User: The target is a type II toxin-antitoxin system HicB family antitoxin from Actinomycetota.

Target sequence: MKDYLVIYEQAEDGGWGAHSPDVEGVYALGRTREEVEARMVEALSAHLDHLRERGEPVPEPHTEAGRVAA

Starting minibinder: MSFMELLKEVLSEFKADKPFVDEIIEEAENFKIGSDEEASDEVIIEFGNFLIKKYKGTSEGLFAKHLKRVLLKTANQ

Predicted complex (target, then binder):
Amino acid sequence: MKDYLVIYEQAEDGGWGAHSPDVEGVYALGRTREEVEARMVEALSAHLDHLRERGEPVPEPHTEAGRVAA
Amino acid sequence: MSFMELLKEVLSEFKADKPFVDEIIEEAENFKIGSDEEASDEVIIEFGNFLIKKYKGTSEGLFAKHLKRVLLKTANQ
């Protein structure tokens, strides 16, 4: 099982968006962090399954994230 | 490839939020883009910026920003 980095971004209204830098064409929206996380798992799985069904290459994870105190 | 064909192809990956996807398609149809308009960077940027402004401050606006980037990348492949 491959792990893909997911970026979660909060909007001013408190809602959330999510995407992966390593997997194009996947985006999830949610009203809470928990909701967007669940939707992102579902969206990513569905997209990868779709690629496999079409015989297209599955992207390899290659991005990591870090934090730096400033 | 026409702008509408590109938009619909890219949006097909986001069916999990279908009401908003359908709204974006309606917005594009009303955005004064001819049915045969090419998917140029200029058209993508104008429409993308329109959506980003319309939904500013919401998670839909975050999606619009991401959509603009994907459209530009896809159009230039």

All structures and binding effects here come from computation, not measurement.

What does the swap F14K, in a binder loop, do in the first round?

Advisor: Predicted binding is weaker. The binder's Phe14 lies against a target loop at Gly25, Val26 and Tyr27, while lysine keeps only Gly25. A flexible, charged chain probably covers this patch less well than a ring. The starting design remains the parent sequence, the best so far and the basis for the next swap.

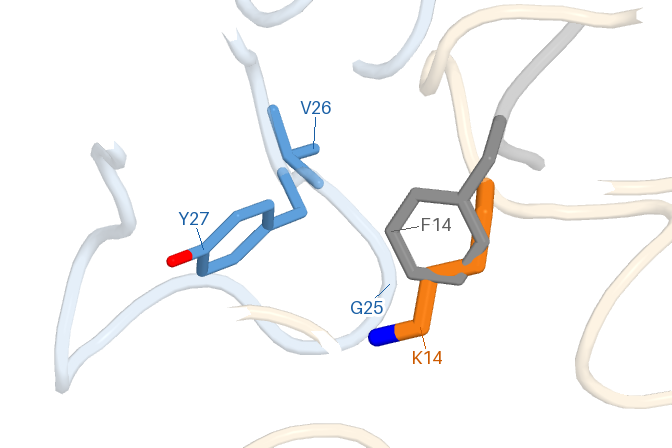
F14K beside target Gly25, Val26 and Tyr27, with the old side chain gray, the new one orange and target residues blue. Only one of the repeated predictions is pictured each time, with dashes for its possible hydrogen bonds; the discussion ignores those that don't recur across predictions.

User: What about H66L, in the binder's fourth helix?

Advisor: Computed binding goes down sharply, so His66 stays. Leucine still touches target His19 and Tyr27, but binder Phe14 loses target Val26, and binder Lys65 loses its salt bridge to target Glu9. Histidine's flat, polar ring may suit its aromatic neighbors in a way leucine cannot.

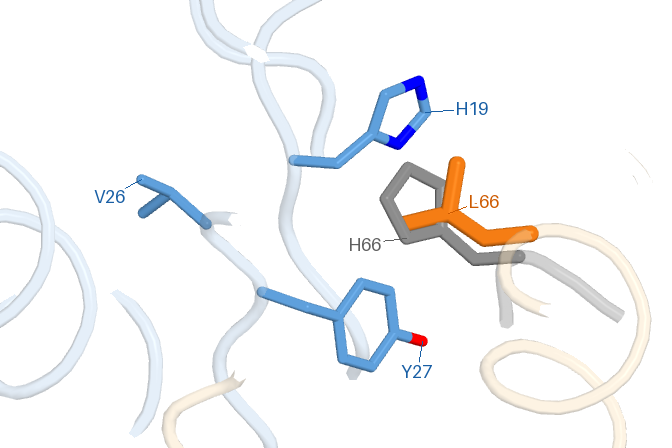
H66L with target His19, Val26 and Tyr27.

User: And F63E, in the same helix?

Advisor: The modelled interaction gets much weaker, and the swap is dropped. Binder Phe63 rests against target Tyr27, whereas the glutamate variant has no reliable placement. Putting a charge into a nonpolar contact is a plausible cause.

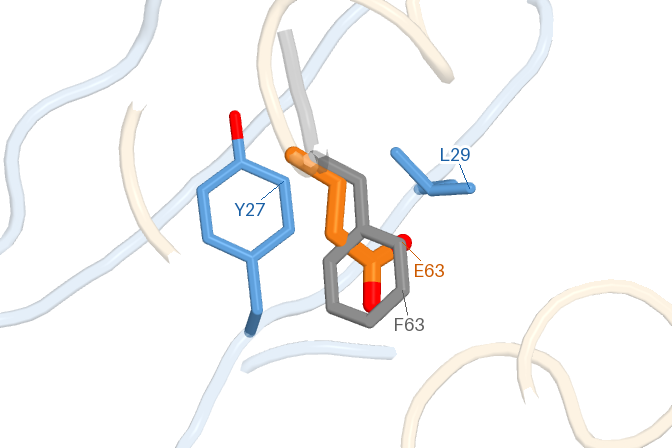
F63E near target Tyr27 and Leu29.

User: How does G57Y fare, in the loop before that helix?

Advisor: It weakens predicted binding, so Gly57 stays. Tyrosine preserves glycine's backbone hydrogen bonds to target Glu12 and Asp13 and leans on Glu12. Binder Phe20 also reaches target Leu29, but the salt bridge to target Glu9 disappears. The added bulk may shift how the binder sits.

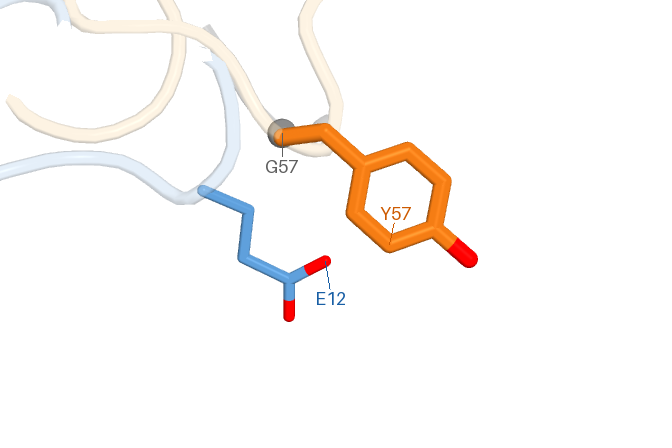
G57Y next to target Glu12.

User: What about G57M?

Advisor: Predicted binding is far weaker, and glycine is again retained. Methionine touches target Glu12 and keeps that backbone bond, but loses the one to Asp13. Elsewhere the binder gains target Ala28, Arg39 and Glu42 while giving up Trp16 and the Glu9 salt bridge. Large residues seem to fit poorly here, though size alone cannot explain why methionine trails tyrosine.

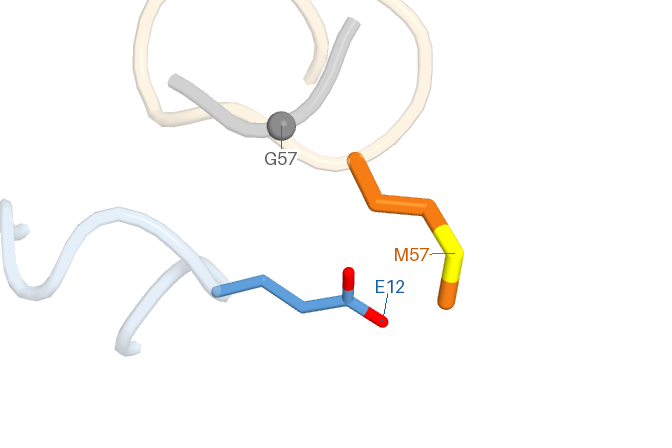
G57M next to target Glu12.

User: What happens with E60I, in the fourth helix?

Advisor: Computed binding goes down steeply, leaving the parent sequence as it is. Binder Glu60 only grazes target Leu29, and isoleucine makes no lasting contact. Other binder residues pick up target Arg39 and Leu29, while binder Ser59 loses target Trp16. These shifts do not clearly explain so large a drop.

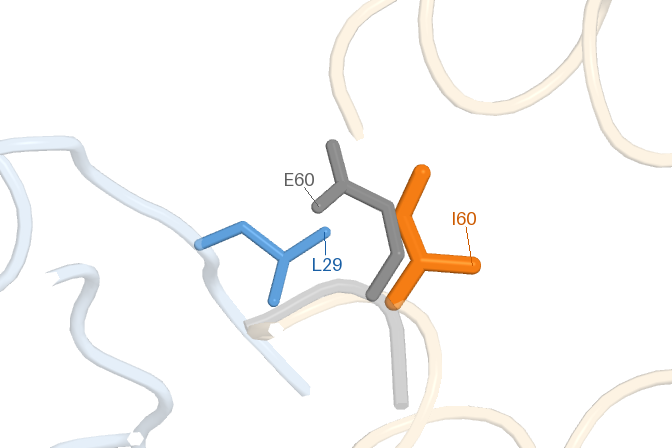
E60I near target Leu29.

User: Back at binder position 14, what does F14L do?

Advisor: The modelled interaction gets weaker, so leucine is set aside. Like lysine, it touches target Gly25 but misses Val26 and Tyr27. Being hydrophobic is apparently not enough without the breadth of a ring.

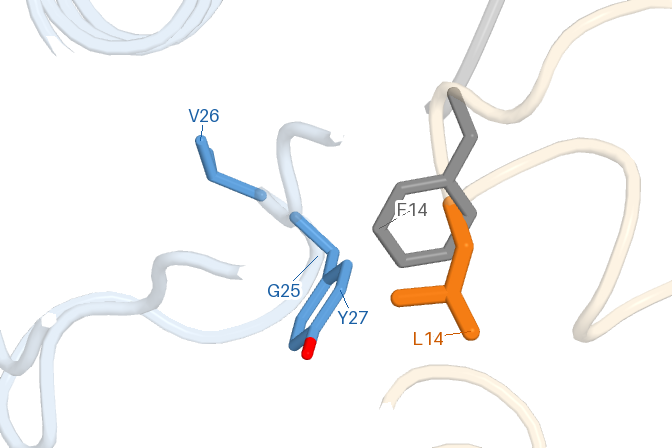
F14L with target Gly25, Val26 and Tyr27.

User: And F14Y?

Advisor: Predicted binding is stronger, and F14Y enters the parent sequence. Tyrosine spans target Gly25, Val26 and Tyr27 as phenylalanine does, and binder Asp17 now meets target Leu29. This supports a preference for an aromatic ring, although the contacts show no specific role for the hydroxyl.

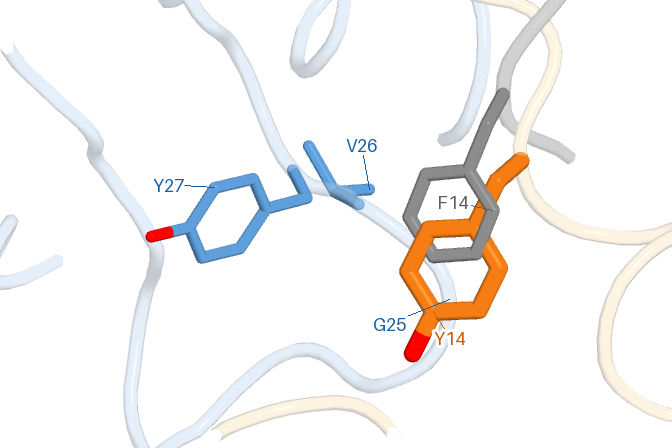
F14Y with target Gly25, Val26 and Tyr27.

User: What comes of T74R, late in the fourth helix?

Advisor: Computed binding is about the same, so Thr74 stays. Threonine has no steady partner, while arginine forms a salt bridge with target Glu24. Such pairs often add little when water competes for the charges.

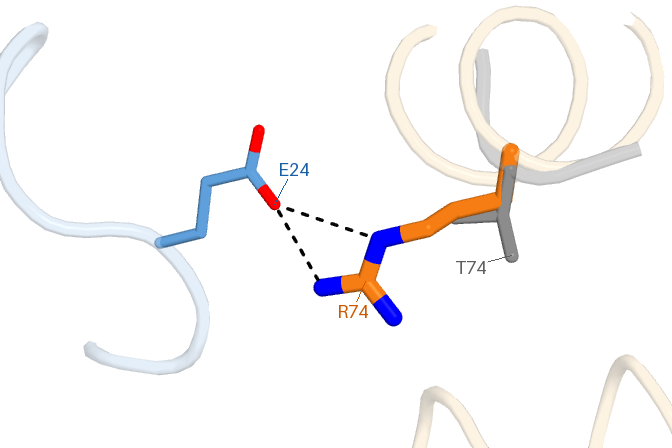
T74R beside target Glu24.

User: How does the round with F63V go?

Advisor: Computed binding goes down, and Phe63 is kept. Valine retains target Tyr27 and adds Leu29. However, binder Glu13 and Lys15 take up new contacts, and binder Tyr14 loses target Gly25 and Val26. The smaller side chain may let the interface settle differently, at the expense of that aromatic contact.

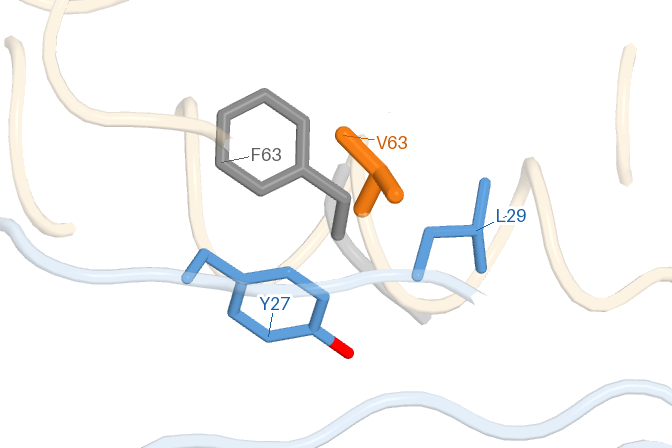
F63V near target Tyr27 and Leu29.

User: What about F31Q, in the binder's second helix?

Advisor: The modelled interaction gets stronger, so F31Q joins F14Y in the parent sequence. Neither residue has a steady contact with the target, and binder Asp17 eases away from target Leu29. The contacts do not explain the gain.

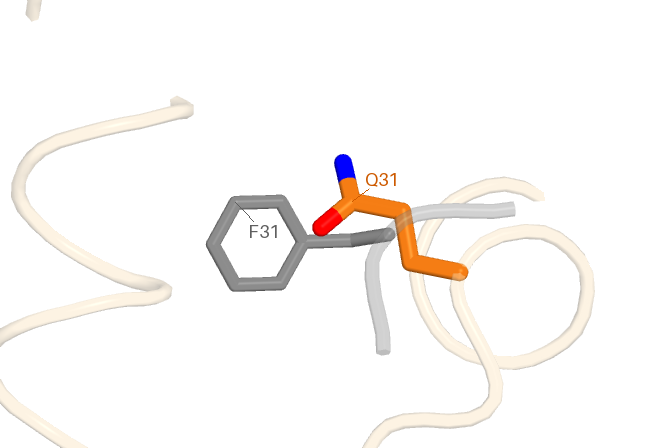
F31Q, with no target residue close enough to draw.

User: What does D17I do, in the binder loop near Tyr14?

Advisor: Predicted binding is much stronger, and the swap is carried forward. Aspartate only brushes target Tyr27, Ala28 and Leu29, whereas isoleucine nestles against them. Binder Glu60 also closes onto target Leu29. This largely nonpolar stretch probably prefers a hydrocarbon side chain to a charge that is costly to bury.

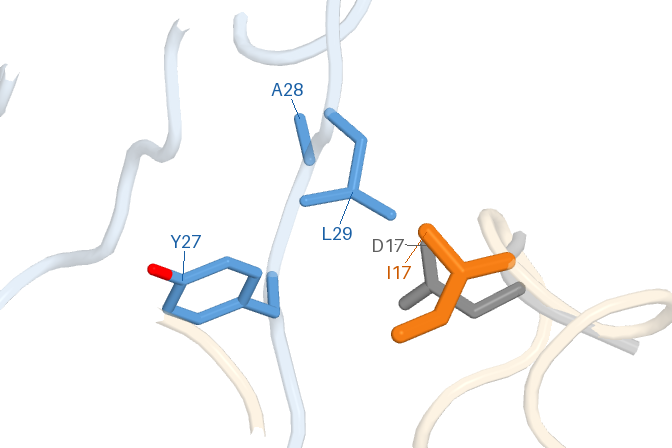
D17I with target Tyr27, Ala28 and Leu29.

User: And R69N, in the fourth helix?

Advisor: The modelled interaction hardly changes, so Arg69 remains. Arginine just skims target His19, and asparagine has no steady contact, suggesting that this light touch contributes little.

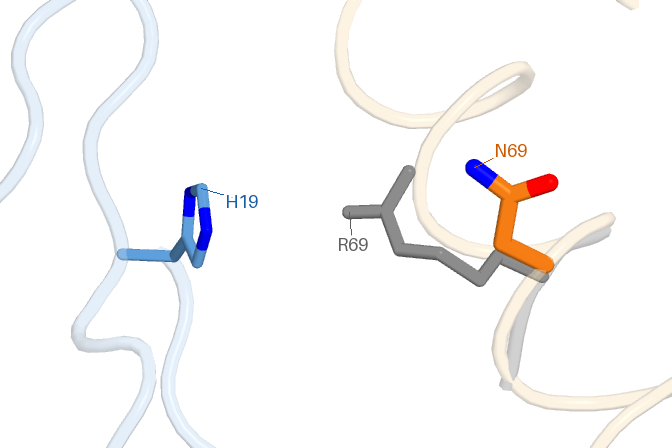
R69N near target His19.

User: What is the result of F63K?

Advisor: Computed binding goes down a long way, and the parent sequence stands. The ring's contact with target Tyr27 gives way to an uncertain placement, as with glutamate. Charge of either sign seems poorly tolerated here, and the smaller, nonpolar valine only partly substitutes for the ring.

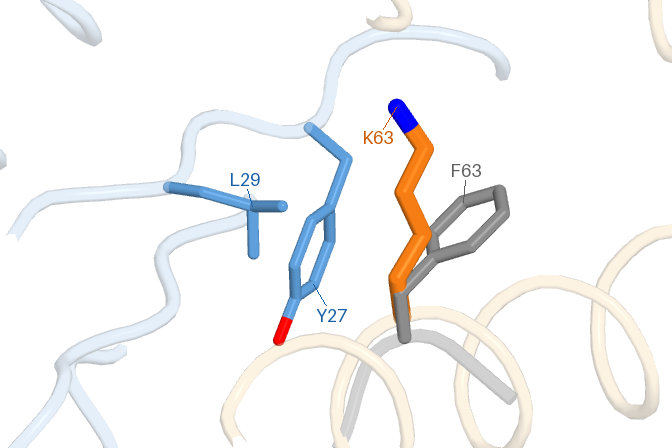
F63K near target Tyr27 and Leu29.

User: How about T58S, in the loop before the fourth helix?

Advisor: Predicted binding holds level, and Thr58 is retained. Threonine sits against target Asp13, while serine only grazes Ala11 and Asp13. The extra methyl group appears to matter little.

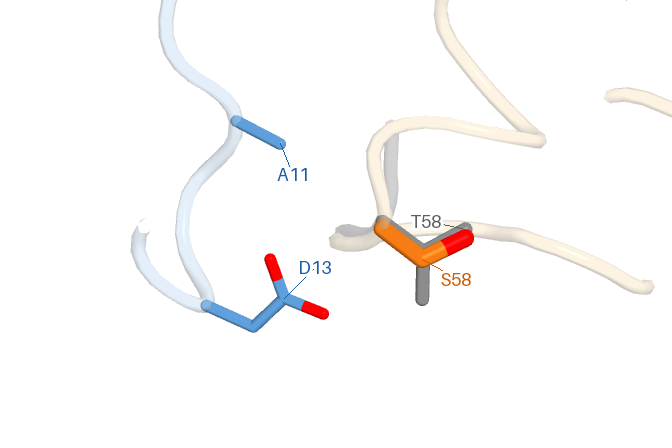
T58S with target Ala11 and Asp13.

User: And next door, G57S?

Advisor: There is little change in computed binding, so Gly57 stays. Serine preserves the backbone bonds to target Glu12 and Asp13 and adds a hydrogen bond to Glu12, while binder Ile17 loses target Ala28. This loop seems to accommodate a small side chain more readily than tyrosine or methionine.

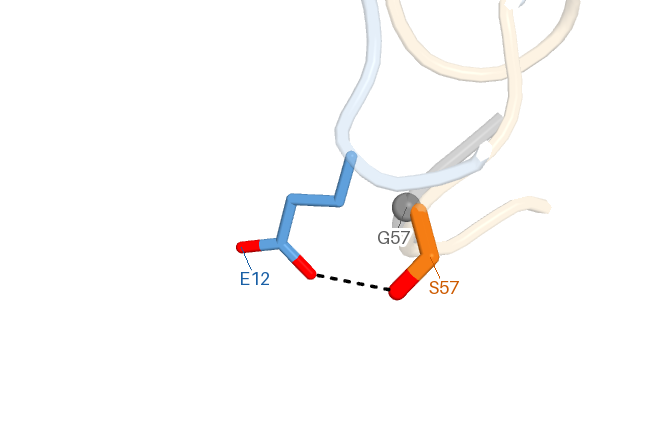
G57S next to target Glu12.

User: What happens with I17F?

Advisor: The modelled interaction gets far weaker, and Ile17 is kept. Phenylalanine touches target Tyr27 and Leu29 but misses Ala28. That contact also disappears with G57S at no clear cost, so the likelier problem is a bulky ring fitting poorly where branched isoleucine fits well.

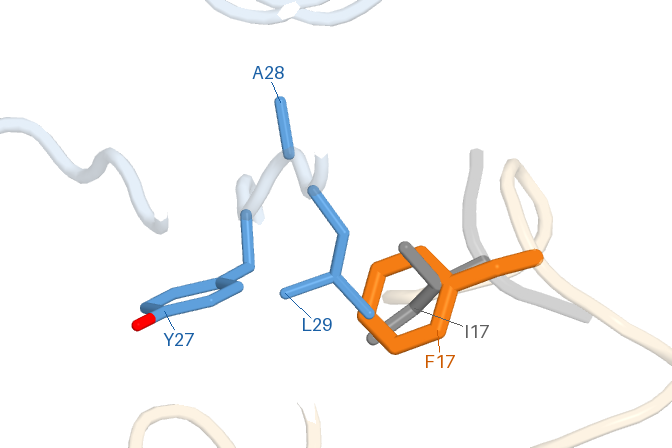
I17F with target Tyr27, Ala28 and Leu29.

User: What about S59K, at the start of the fourth helix?

Advisor: Predicted binding is essentially unchanged, so Ser59 remains. Serine contacts target Gly15 and Trp16. Lysine keeps Gly15, trades Trp16 for Leu29 and Gly30, and adds a backbone hydrogen bond with target Asp13. Meanwhile binder Thr58 loses Asp13, and binder Glu60 leaves Leu29 and lies near the like charge of Asp13. The gains and losses may cancel.

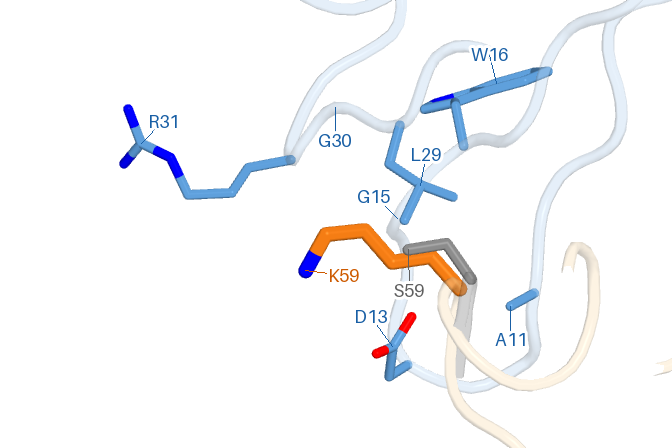
S59K among target Asp13, Gly15, Trp16, Leu29 and Gly30.

User: And K15R, in the loop beside binder Tyr14?

Advisor: Computed binding stays about where it is, and the swap is not kept. Arginine lies against His50 in a target helix, which lysine only brushes, but binder Ile17 loses target Ala28. The closer contact brings no evident net benefit.

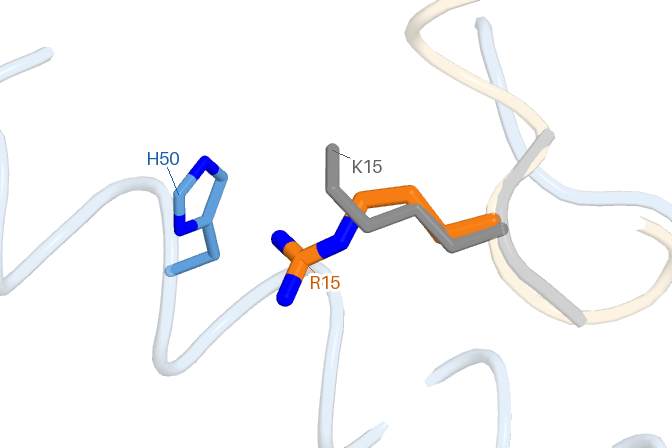
K15R beside target His50.

User: Which design comes out best overall?

Advisor: The one carrying F14Y/D17I/F31Q, whose predicted binding is much stronger than the starting design's and whose interface is modelled with confidence.

Final sequence: MSFMELLKEVLSEYKAIKPFVDEIIEEAENQKIGSDEEASDEVIIEFGNFLIKKYKGTSEGLFAKHLKRVLLKTANQ

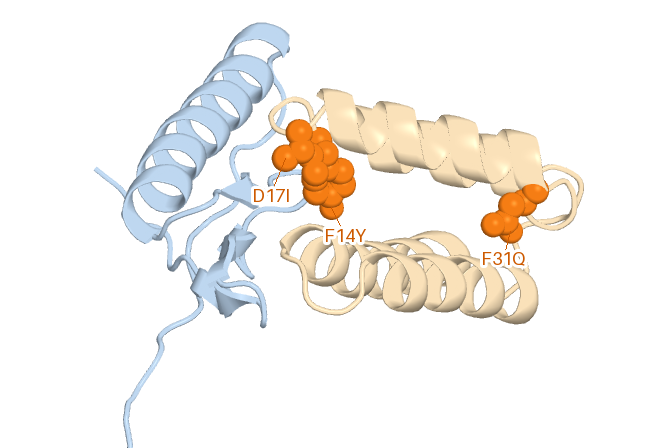
The whole final complex, with the target pale blue, the binder pale orange and the F14Y/D17I/F31Q side chains as orange spheres.

User: What does this target want from a binder?

Advisor: The predictions favor well-fitted, uncharged side chains around the target's Gly25 to Leu29 stretch, especially Tyr27. On the binder, that means an aromatic ring at 14, preferably tyrosine, with isoleucine at 17, phenylalanine at 63 and histidine at 66, which also meets target His19. At binder position 57 they favor glycine or serine, with backbone bonds to target Glu12 and Asp13. Binder Gln31 and Glu60 are preferred too, for reasons the contacts leave unclear.

The binder changes to avoid are those that lower predicted binding: lysine or leucine at 14, aspartate or phenylalanine at 17, large residues at 57, isoleucine at 60, leucine at 66, and valine or especially a charge at 63. The swaps tried at 15, 58, 59, 69 and 74 make little computed difference, so an added contact alone is no reason to expect stronger binding.